# Shaping a minibinder against a Penicillium cell wall galactomannoprotein

The target is a cell wall galactomannoprotein from Penicillium.

Target sequence: MKTFLTISSVLAFAGLSICQNTCTADDVLNSLNAVEYYADKMQSVTDASSDNIDPSAPIFKNFESQTKHFNEDLQCTFNTTQAEQTAICSAYETFATSQLSYLHVADGRASYEKNGHGDNAVKMHGYILQSQHALENYTTQVKAAAASCVDRIDTVYTPLGTQLQKLQQAYPGTA

Starting binder sequence: MTKDEEDKAIIRELLDADDRGEITFIQANRLFRAQFPNAKSLNFDTGKSRKQPARLARLVEEVIAEREREAQ

Modelled complex:
């Protein structure tokens, strides 16, 4: 038998904490940290790329992981203090900065991908569409967790939505 | 197996179970805090990490880096 936790042991222990219907501020902040990490990672992978190093497979995997977090992390209700909501809005702004930075870099690569890697550009279009949809739903949940500062969230979300729409055009869904 | 290797294996299993959809990321964080004294939530190092005990922060960073190398 392994000395490590099995999933059965992990789930049994988690059952003692049982109500997953309500998320704490810490749960929201950890989710925002994770999605920011994937944005930073996608930018780092892209920045390290060259003609000899195709970044597509790691980019697709990181998009997939980030989109999973957007879809799954905040399937809950919230009971947060105003101080906690302020922290959530600050963390969302930090995530949005990283996400937008990556989306600009991705836009700058679109011609290169189309000219030499057309199949990857079509796949990228699909990931962008899935990401946009998931991020809209995720942002709705972050706003529910931080109702006192939704205007701050809307302010930084707007350029993300605009850049995602621009990327859909830059990475056409067909060759 | 060293204590570090044992602890990293626990951290890795939490992240892998989340990837497989067997637990949520929130459940993984709650289990992480239950397993390690004085832990703050499991988080990825973005340079903006919340304060963890220094040893635990290092182990988490190592597991994340190892998992990412394996994914390439």
């Amino acid at each position: 038998m392994k000395t490590f936790l099995t999933i059965s042991s992990v789930l049994a222990f988690a059952g003692l904490s049982i109500c997953q219907n309500t998320c704490t501020a810490d749960d929201v902040l950890n989710s925002l940290n994770a999605v920011e990490y994937y944005a930073d990672k996608m930018q780092s992978v892209t920045d390290a790329s060259s003609d000899n190093i195709d970044p597509s497979a790691p980019i697709f995997k990181n998009f997939e992981s980030q989109t999973k977090h957007f879809n799954e992390d905040l399937q809950c209700t919230f009971n947060t203090t105003q101080a906690e909501q302020t922290a959530i809005c600050s963390a969302y702004e930090t995530f949005a900065t990283s996400q937008l930075s990556y989306l600009h870099v991705a836009d700058g690569r679109a011609s290169y991908e189309k000219n030499g890697h057309g199949d990857n550009a079509v796949k990228m279009h699909g990931y962008i569409l899935q990401s946009q949809h998931a991020l809209e739903n995720y942002t709705t949940q972050v706003k529910a967790a931080a109702a006192s500062c939704v205007d701050r969230i809307d302010t930084v979300y707007t350029p993300l939505g605009t850049q995602l729409q621009k990327l859909q055009q830059a990475y056409p869904g067909t060759a | 197996m060293t204590k570090d290797e044992e602890d990293k294996a626990i951290i890795r299993e939490l992240l892998d179970a989340d990837d497989r959809g067997e637990i949520t990321f929130i459940q993984a964080n709650r289990l992480f805090r239950a397993q390690f004294p004085n832990a703050k939530s499991l988080n990825f190092d973005t340079g903006k990490s919340r304060k963890q005990p220094a040893r635990l922060a290092r182990l988490v960073e190592e597991v994340i880096a190892e998992r990412e190398r394996e994914a390439q």

All structures and outcomes described here are computed rather than measured, with each predicted complex judged at its interface.

## The first two helices and the loops that follow them

The first design puts phenylalanine in place of the binder's Ile23, and it is predicted to bind more weakly than the starting sequence. Ile23, in the loop between the first two helices, rests against target Leu11. With phenylalanine, the binder can no longer be placed reliably on the target. A rigid ring may fit this spot less well than a branched aliphatic group.

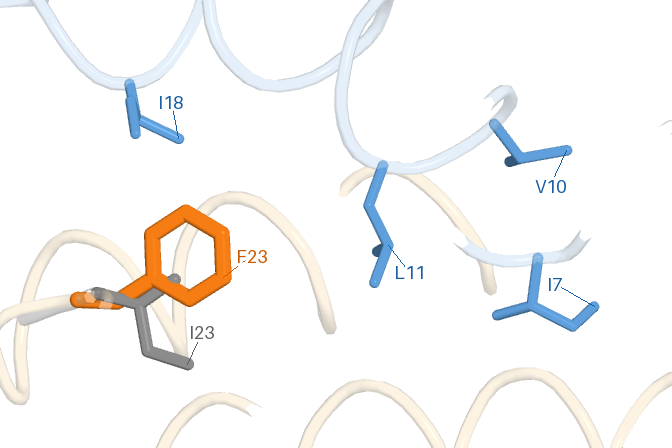
Phenylalanine (new side chain, orange) in place of Ile23 (old, gray), with target Ile7, Val10, Leu11 and Ile18 (blue). These views use one predicted model apiece and draw its polar contacts as dashes; the text follows the consensus of the predictions, so the two can differ.

The next design combines tryptophan in place of Leu14, threonine in place of Gln27 and glutamine in place of Asn43. Predicted binding is reduced. In the starting binder, Leu14 of helix 1 grazes target Val10, Gln27 of helix 2 has no lasting partner, and Asn43, in the long loop after helix 2, lies against target Asn33. The variant's position is uncertain, and no single change can be blamed.

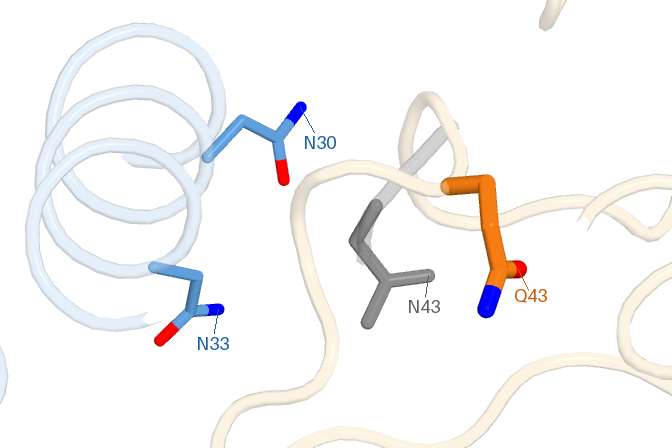
Glutamine in place of Asn43, with target Asn30 and Asn33.

With tyrosine in place of Asp18, glycine in place of Ala28 and phenylalanine in place of Gln35, the binder is predicted to bind more tightly. This design becomes the incumbent. In helix 1, position 18 trades a salt bridge and a backbone hydrogen bond with target Lys68 for a hydrogen bond to target His69. In helix 2, Phe35 settles against target Val10, whereas glutamine only brushed target Phe13, and position 28 has no steady partner either way.

Elsewhere, binder Asp45 gains hydrogen bonds to target Tyr38 and His69, while some contacts disappear, including the salt bridge from binder Arg50 to target Asp26. The new nonpolar contact and the better engaged loop could both help, but the credit belongs to the three changes together.

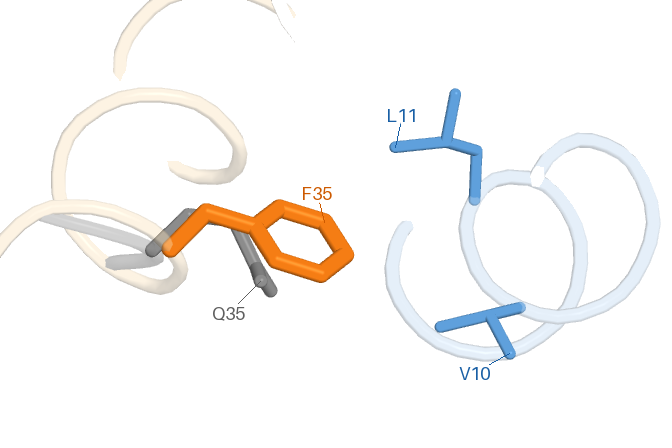
Phenylalanine in place of Gln35, with target Val10 and Leu11 and the old binder overlaid on the new pose.

Arginine in place of the binder's Ala9 leaves predicted binding essentially unchanged, so the incumbent stays. This helix 1 alanine makes no consistent contact, and even the much longer arginine only skims target Thr3. Binder Ser41 picks up a hydrogen bond to target Asp26, without evident benefit.

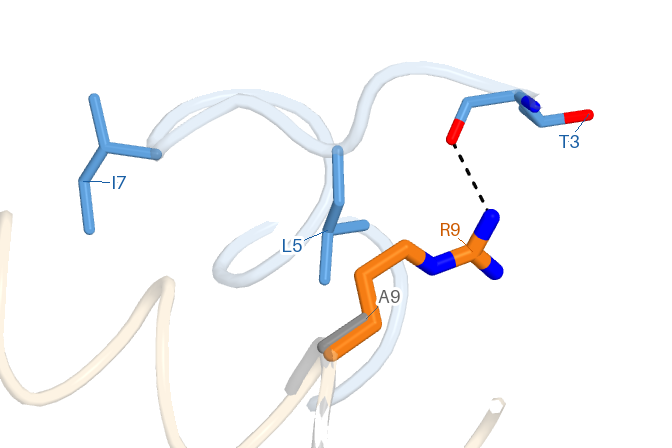
Arginine in place of Ala9, with target Thr3, Leu5 and Ile7.

With tyrosine in place of Leu31, in the binder's second helix, predicted affinity decreases. Leucine sits against target Ala14, while tyrosine leans on target Leu11 instead. Both partners are nonpolar, and a larger ring tipped with a hydroxyl probably suits this surface less well.

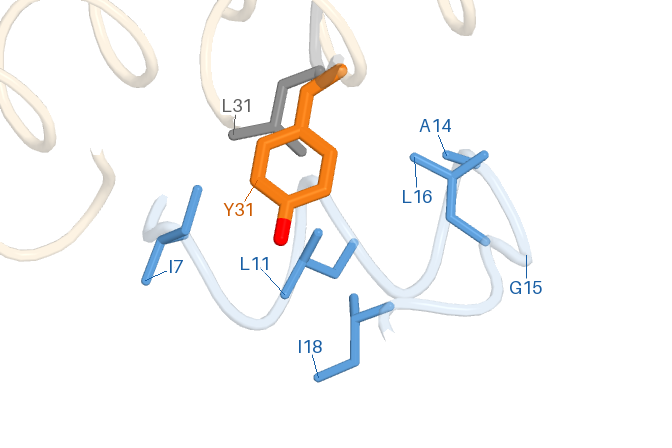
Tyrosine in place of Leu31, with target residues including Leu11, Ala14 and Ile18.

Tryptophan in place of Phe25, on the same helix, reduces predicted binding. Phenylalanine nestles among target Asn30, Ala34, His69 and Asp73, bridging two helical stretches, and tryptophan keeps all those partners. The contacts alone do not explain the loss, though the larger indole may fit the space less comfortably.

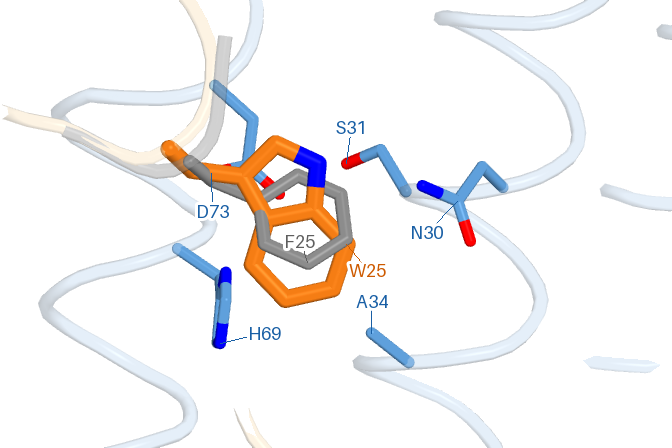
Tryptophan in place of Phe25, with target Asn30, Ser31, Ala34, His69 and Asp73.

## The long loop and helix 1

Arginine in place of Ala9 now comes with proline in place of both Gly47 and Ser49, and the design is predicted to bind more weakly. Binder Arg9 lightly touches target Leu5, and neither loop position holds a steady contact before or after. Since arginine alone was neutral, suspicion falls on the prolines, which restrict the backbone, but this design cannot tell them apart.

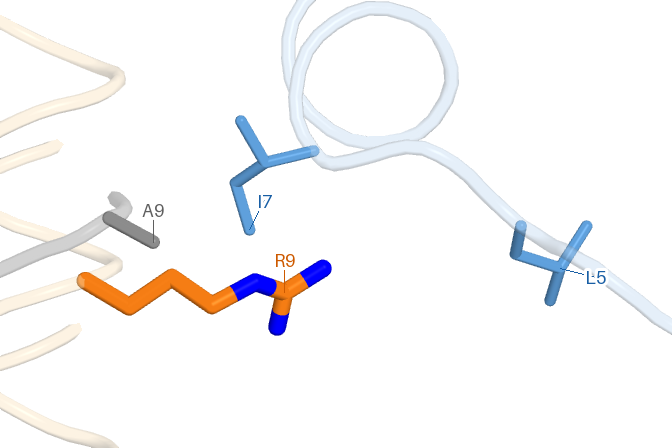
Arginine in place of Ala9, with target Leu5 and Ile7.

Predicted affinity stays about level with valine in place of the binder's Ile10, and isoleucine is kept. Neither side chain engages the target consistently from this helix 1 position, so trimming one carbon plausibly costs little. A contact between binder Leu31 and target Val10 appears, to no clear effect.

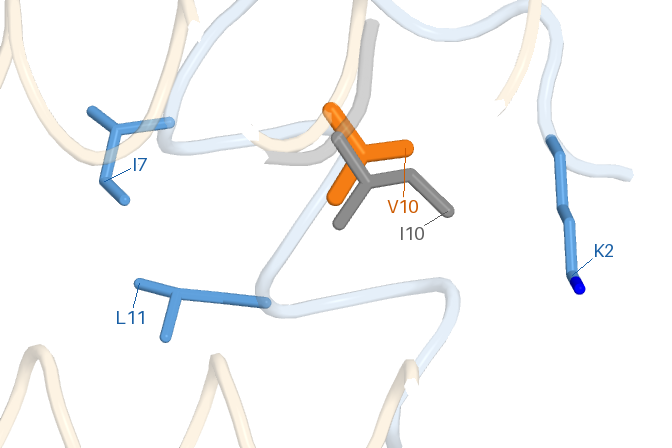
Valine in place of Ile10, with target Lys2, Ile7 and Leu11.

Lysine in place of Asp45, in the binder's long loop, sharply reduces predicted binding. The aspartate lies against target Tyr37 and Tyr38 and forms hydrogen bonds with target Tyr38 and His69, while the lysine variant yields no trustworthy complex. A long, positively charged hydrogen bond donor is probably a poor substitute for a short carboxylate that accepts such bonds.

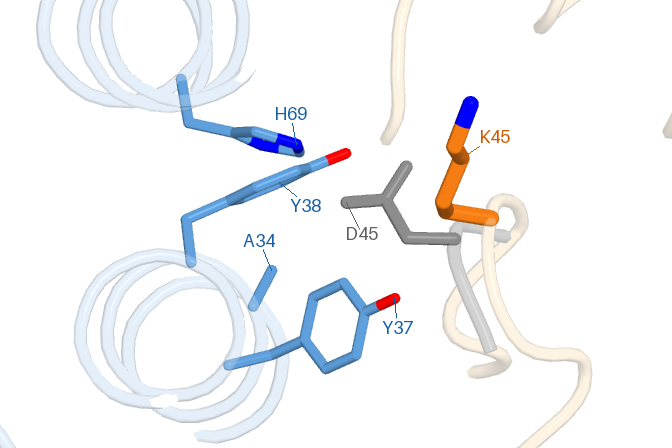
Lysine in place of Asp45, overlaid on the earlier design's pose, with target Ala34, Tyr37, Tyr38 and His69.

A design with tryptophan in place of Glu13 is predicted to bind more weakly. The binder's glutamate, in helix 1, just reaches target Ile7. A large hydrophobic group might seem a natural partner for isoleucine, but the variant's placement is too uncertain to show what the indole does.

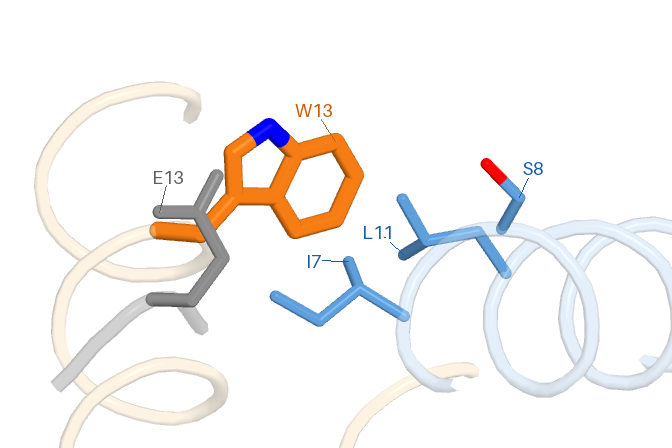
Tryptophan in place of Glu13, with target Ile7, Ser8 and Leu11.

## Helix 2 and its surroundings

Next come methionine in place of Ile10, leucine in place of Phe25 and proline in place of Arg50. Predicted affinity decreases steeply. Of these binder residues, only Phe25 has steady contacts in the incumbent, and the variant has no dependable bound arrangement. Losing the flat ring between target Ala34 and His69 is a likely cause, although the other changes may contribute.

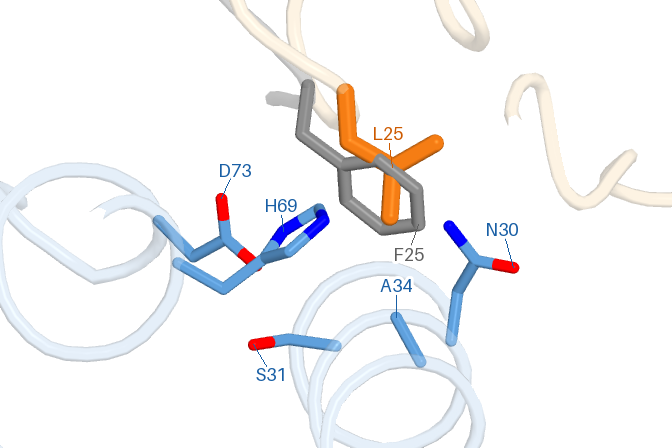
Leucine in place of Phe25, with target Asn30, Ser31, Ala34, His69 and Asp73.

With asparagine in place of Phe25, tryptophan in place of Asn29 and serine in place of Asn43, predicted binding is greatly reduced. Binder Asn29 and Asn43 make only glancing contacts around target Asn30 in the incumbent, and the new complex cannot be modelled with confidence. A small polar amide would hardly fill the phenylalanine's site, but again that change is not tested alone.

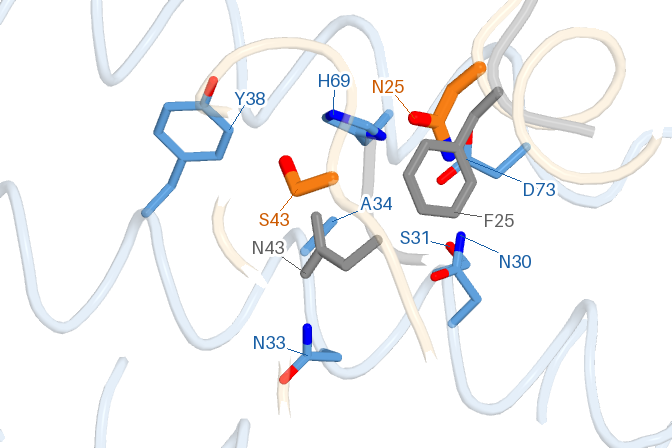
Asparagine in place of Phe25 and serine in place of Asn43, with target residues including Asn30, Asn33, Ala34 and His69.

The binder carrying glutamine in place of Met1, leucine in place of Ala34 and methionine in place of Leu42 is predicted to bind more weakly. Its first residue remains without a steady partner, and loop position 42 keeps its backbone hydrogen bond to target Asn30. Leu34, in helix 2, reaches target Ala14, which alanine did not. Contacts are thus gained, and they leave the decline unexplained.

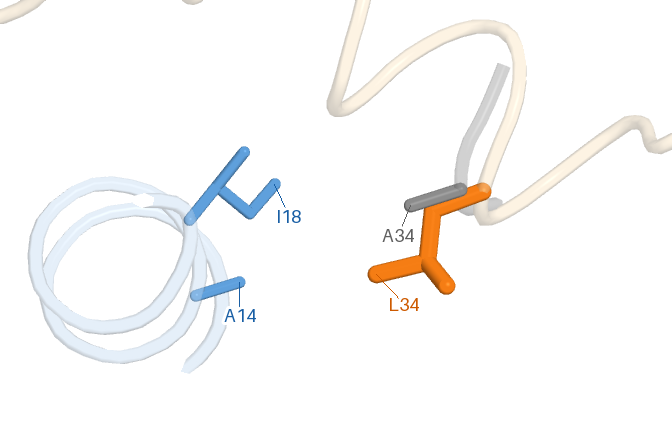
Leucine in place of binder Ala34, with target Ala14 and Ile18.

## Along the target's helix from Asp27 to Asp40

Proline in place of the binder's Gly47, this time by itself, greatly improves predicted binding, and the design becomes the incumbent. Glycine had no stable contact, whereas the proline ring lies against target Tyr37. The binder also shifts: its Tyr18 now meets target Lys68 and makes a backbone hydrogen bond to it, and its Phe25 adds target Ser31. Some contacts go, including that of binder Ile26 with target Asp73.

Proline often pairs well with aromatic rings, and it may also steady the loop in a useful shape. The earlier design containing Pro47 lacked this contact, which suggests that a companion change, most likely Pro49, masked the benefit.

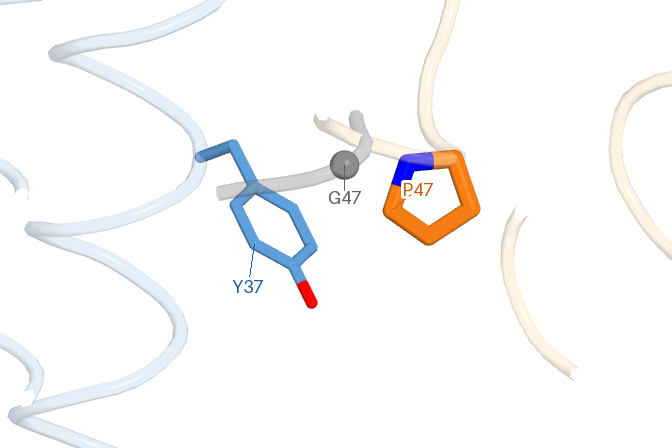
Proline in place of Gly47, with target Tyr37 and the old binder overlaid on the new pose.

Lysine in place of Arg30, in the binder's second helix, makes little difference to predicted affinity, and arginine is retained. Arginine forms a salt bridge with target Asp27, while lysine donates a hydrogen bond to target Gln20. One polar interaction seems to compensate for the other.

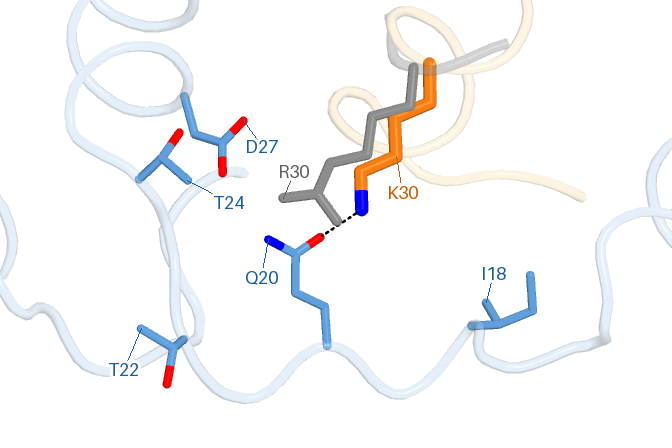
Lysine in place of Arg30, with target residues including Gln20, Thr22 and Asp27.

Another design has isoleucine in place of Asn43, aspartate in place of Thr46 and alanine in place of Glu70. It is predicted to bind much more weakly. Binder Asn43 had a hydrogen bond to the backbone of target Asn30, which an isoleucine side chain cannot make, and Ile43 lies against target Tyr37 and Tyr38 instead. Binder Thr46 covered those tyrosines and target Ala34, but Asp46 keeps only Tyr37, adding a hydrogen bond to it. Position 70, in helix 3, has no steady contact in either form.

The binder moves on the target, and its Asp45 loses the hydrogen bond to target His69. The loop changes are the likelier culprits, though their shares cannot be separated.

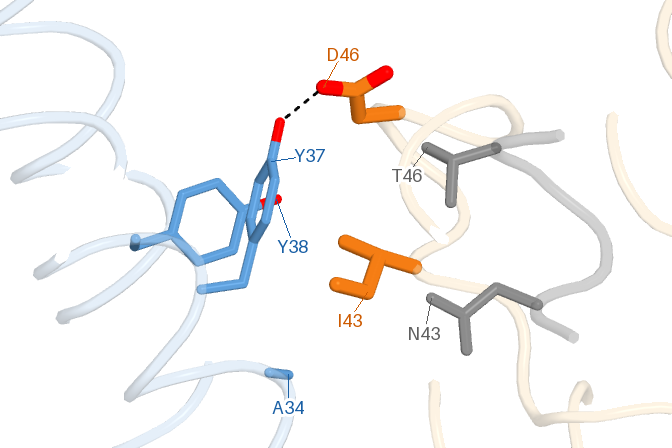
Aspartate in place of Thr46 and isoleucine in place of Asn43, with target Ala34, Tyr37 and Tyr38 and the old binder overlaid on the new pose.

With glutamine in place of the binder's Ser49, predicted affinity decreases markedly. Serine only grazes target Asn33 and glutamine finds no regular partner, so the cause is probably indirect. Neighbouring Lys48 loses its salt bridge with target Asp40 and leans on target Asn33, while binder Asn43 no longer rests against target Asn30. Serine may help the loop hold its shape, which would also fit the earlier result with proline here.

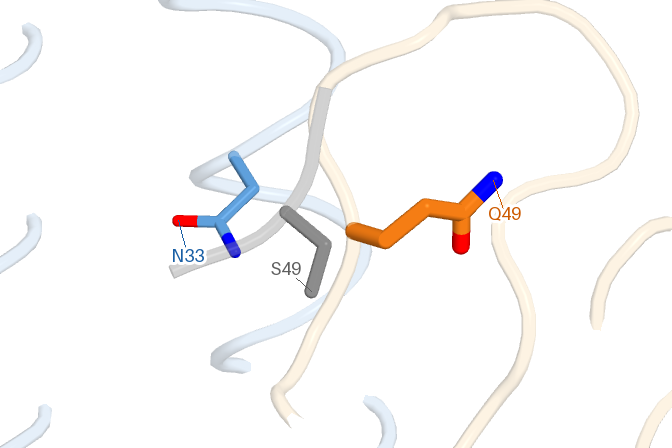
Glutamine in place of Ser49, with target Asn33.

Threonine in place of Asp45 gives a binder predicted to bind far more weakly. The hydrogen bond to target His69 disappears, leaving a faint touch on target Tyr38. Other contacts loosen too: binder Thr46 leaves target Ala34, and binder Tyr18 loses its backbone hydrogen bond to target Lys68. Taken with the lysine result, this suggests that the site needs the carboxylate's charge or geometry, and that polarity alone is not enough.

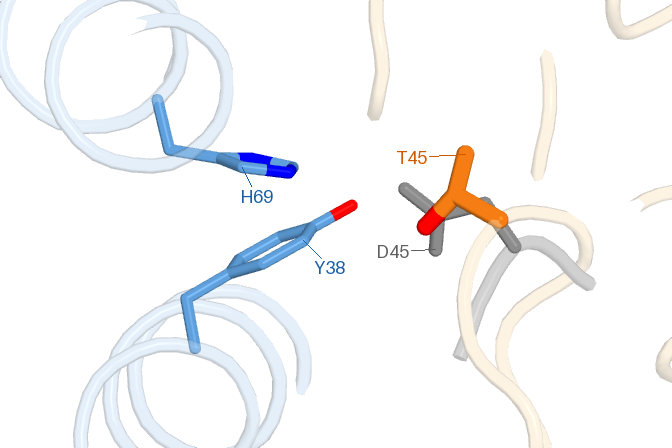
Threonine in place of Asp45, with target Tyr38 and His69.

## The whole interface

The best design overall has tyrosine in place of Asp18, glycine in place of Ala28, phenylalanine in place of Gln35 and proline in place of Gly47. It is predicted to bind far more tightly than the starting binder, and its interface is modelled with confidence.

Final binder sequence: MTKDEEDKAIIRELLDAYDRGEITFIQGNRLFRAFFPNAKSLNFDTPKSRKQPARLARLVEEVIAEREREAQ

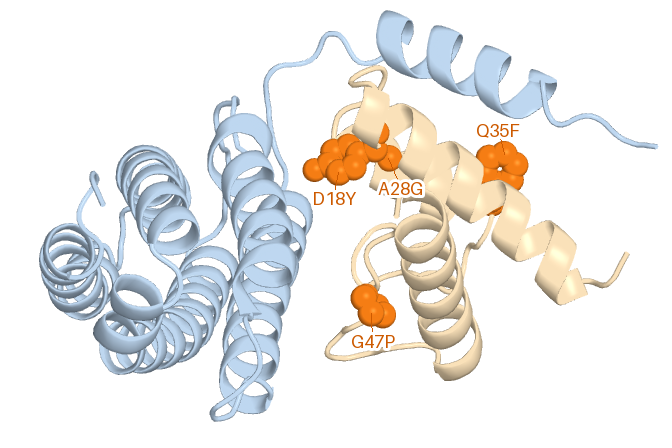
The final complex, with the target in pale blue, the binder in pale orange and the side chains that differ from the start as orange spheres.

The predictions favor a binder whose long loop fits closely around target Tyr37 and Tyr38. The clearest preferences are aspartate at binder position 45 to bond with target His69, proline at 47 to lie on target Tyr37, and serine at 49, which appears to support the salt bridge from binder Lys48 to target Asp40. Binder Asn43 and Thr46 also look worth keeping, as does the set of Tyr18, Gly28 and Phe35, though that evidence comes only from combined changes.

Outside that loop, the predictions favor phenylalanine at binder position 25, between target Ala34 and His69, and aliphatic side chains at 23 and 31 against the nonpolar patch around target Val10 and Leu11. Binder position 30 accepts either arginine or lysine. The changes to avoid are bulkier aromatics at binder positions 13, 23, 25 and 31, loss of the carboxylate at 45, and substitutions that disturb the long loop, even at a residue that scarcely meets the target.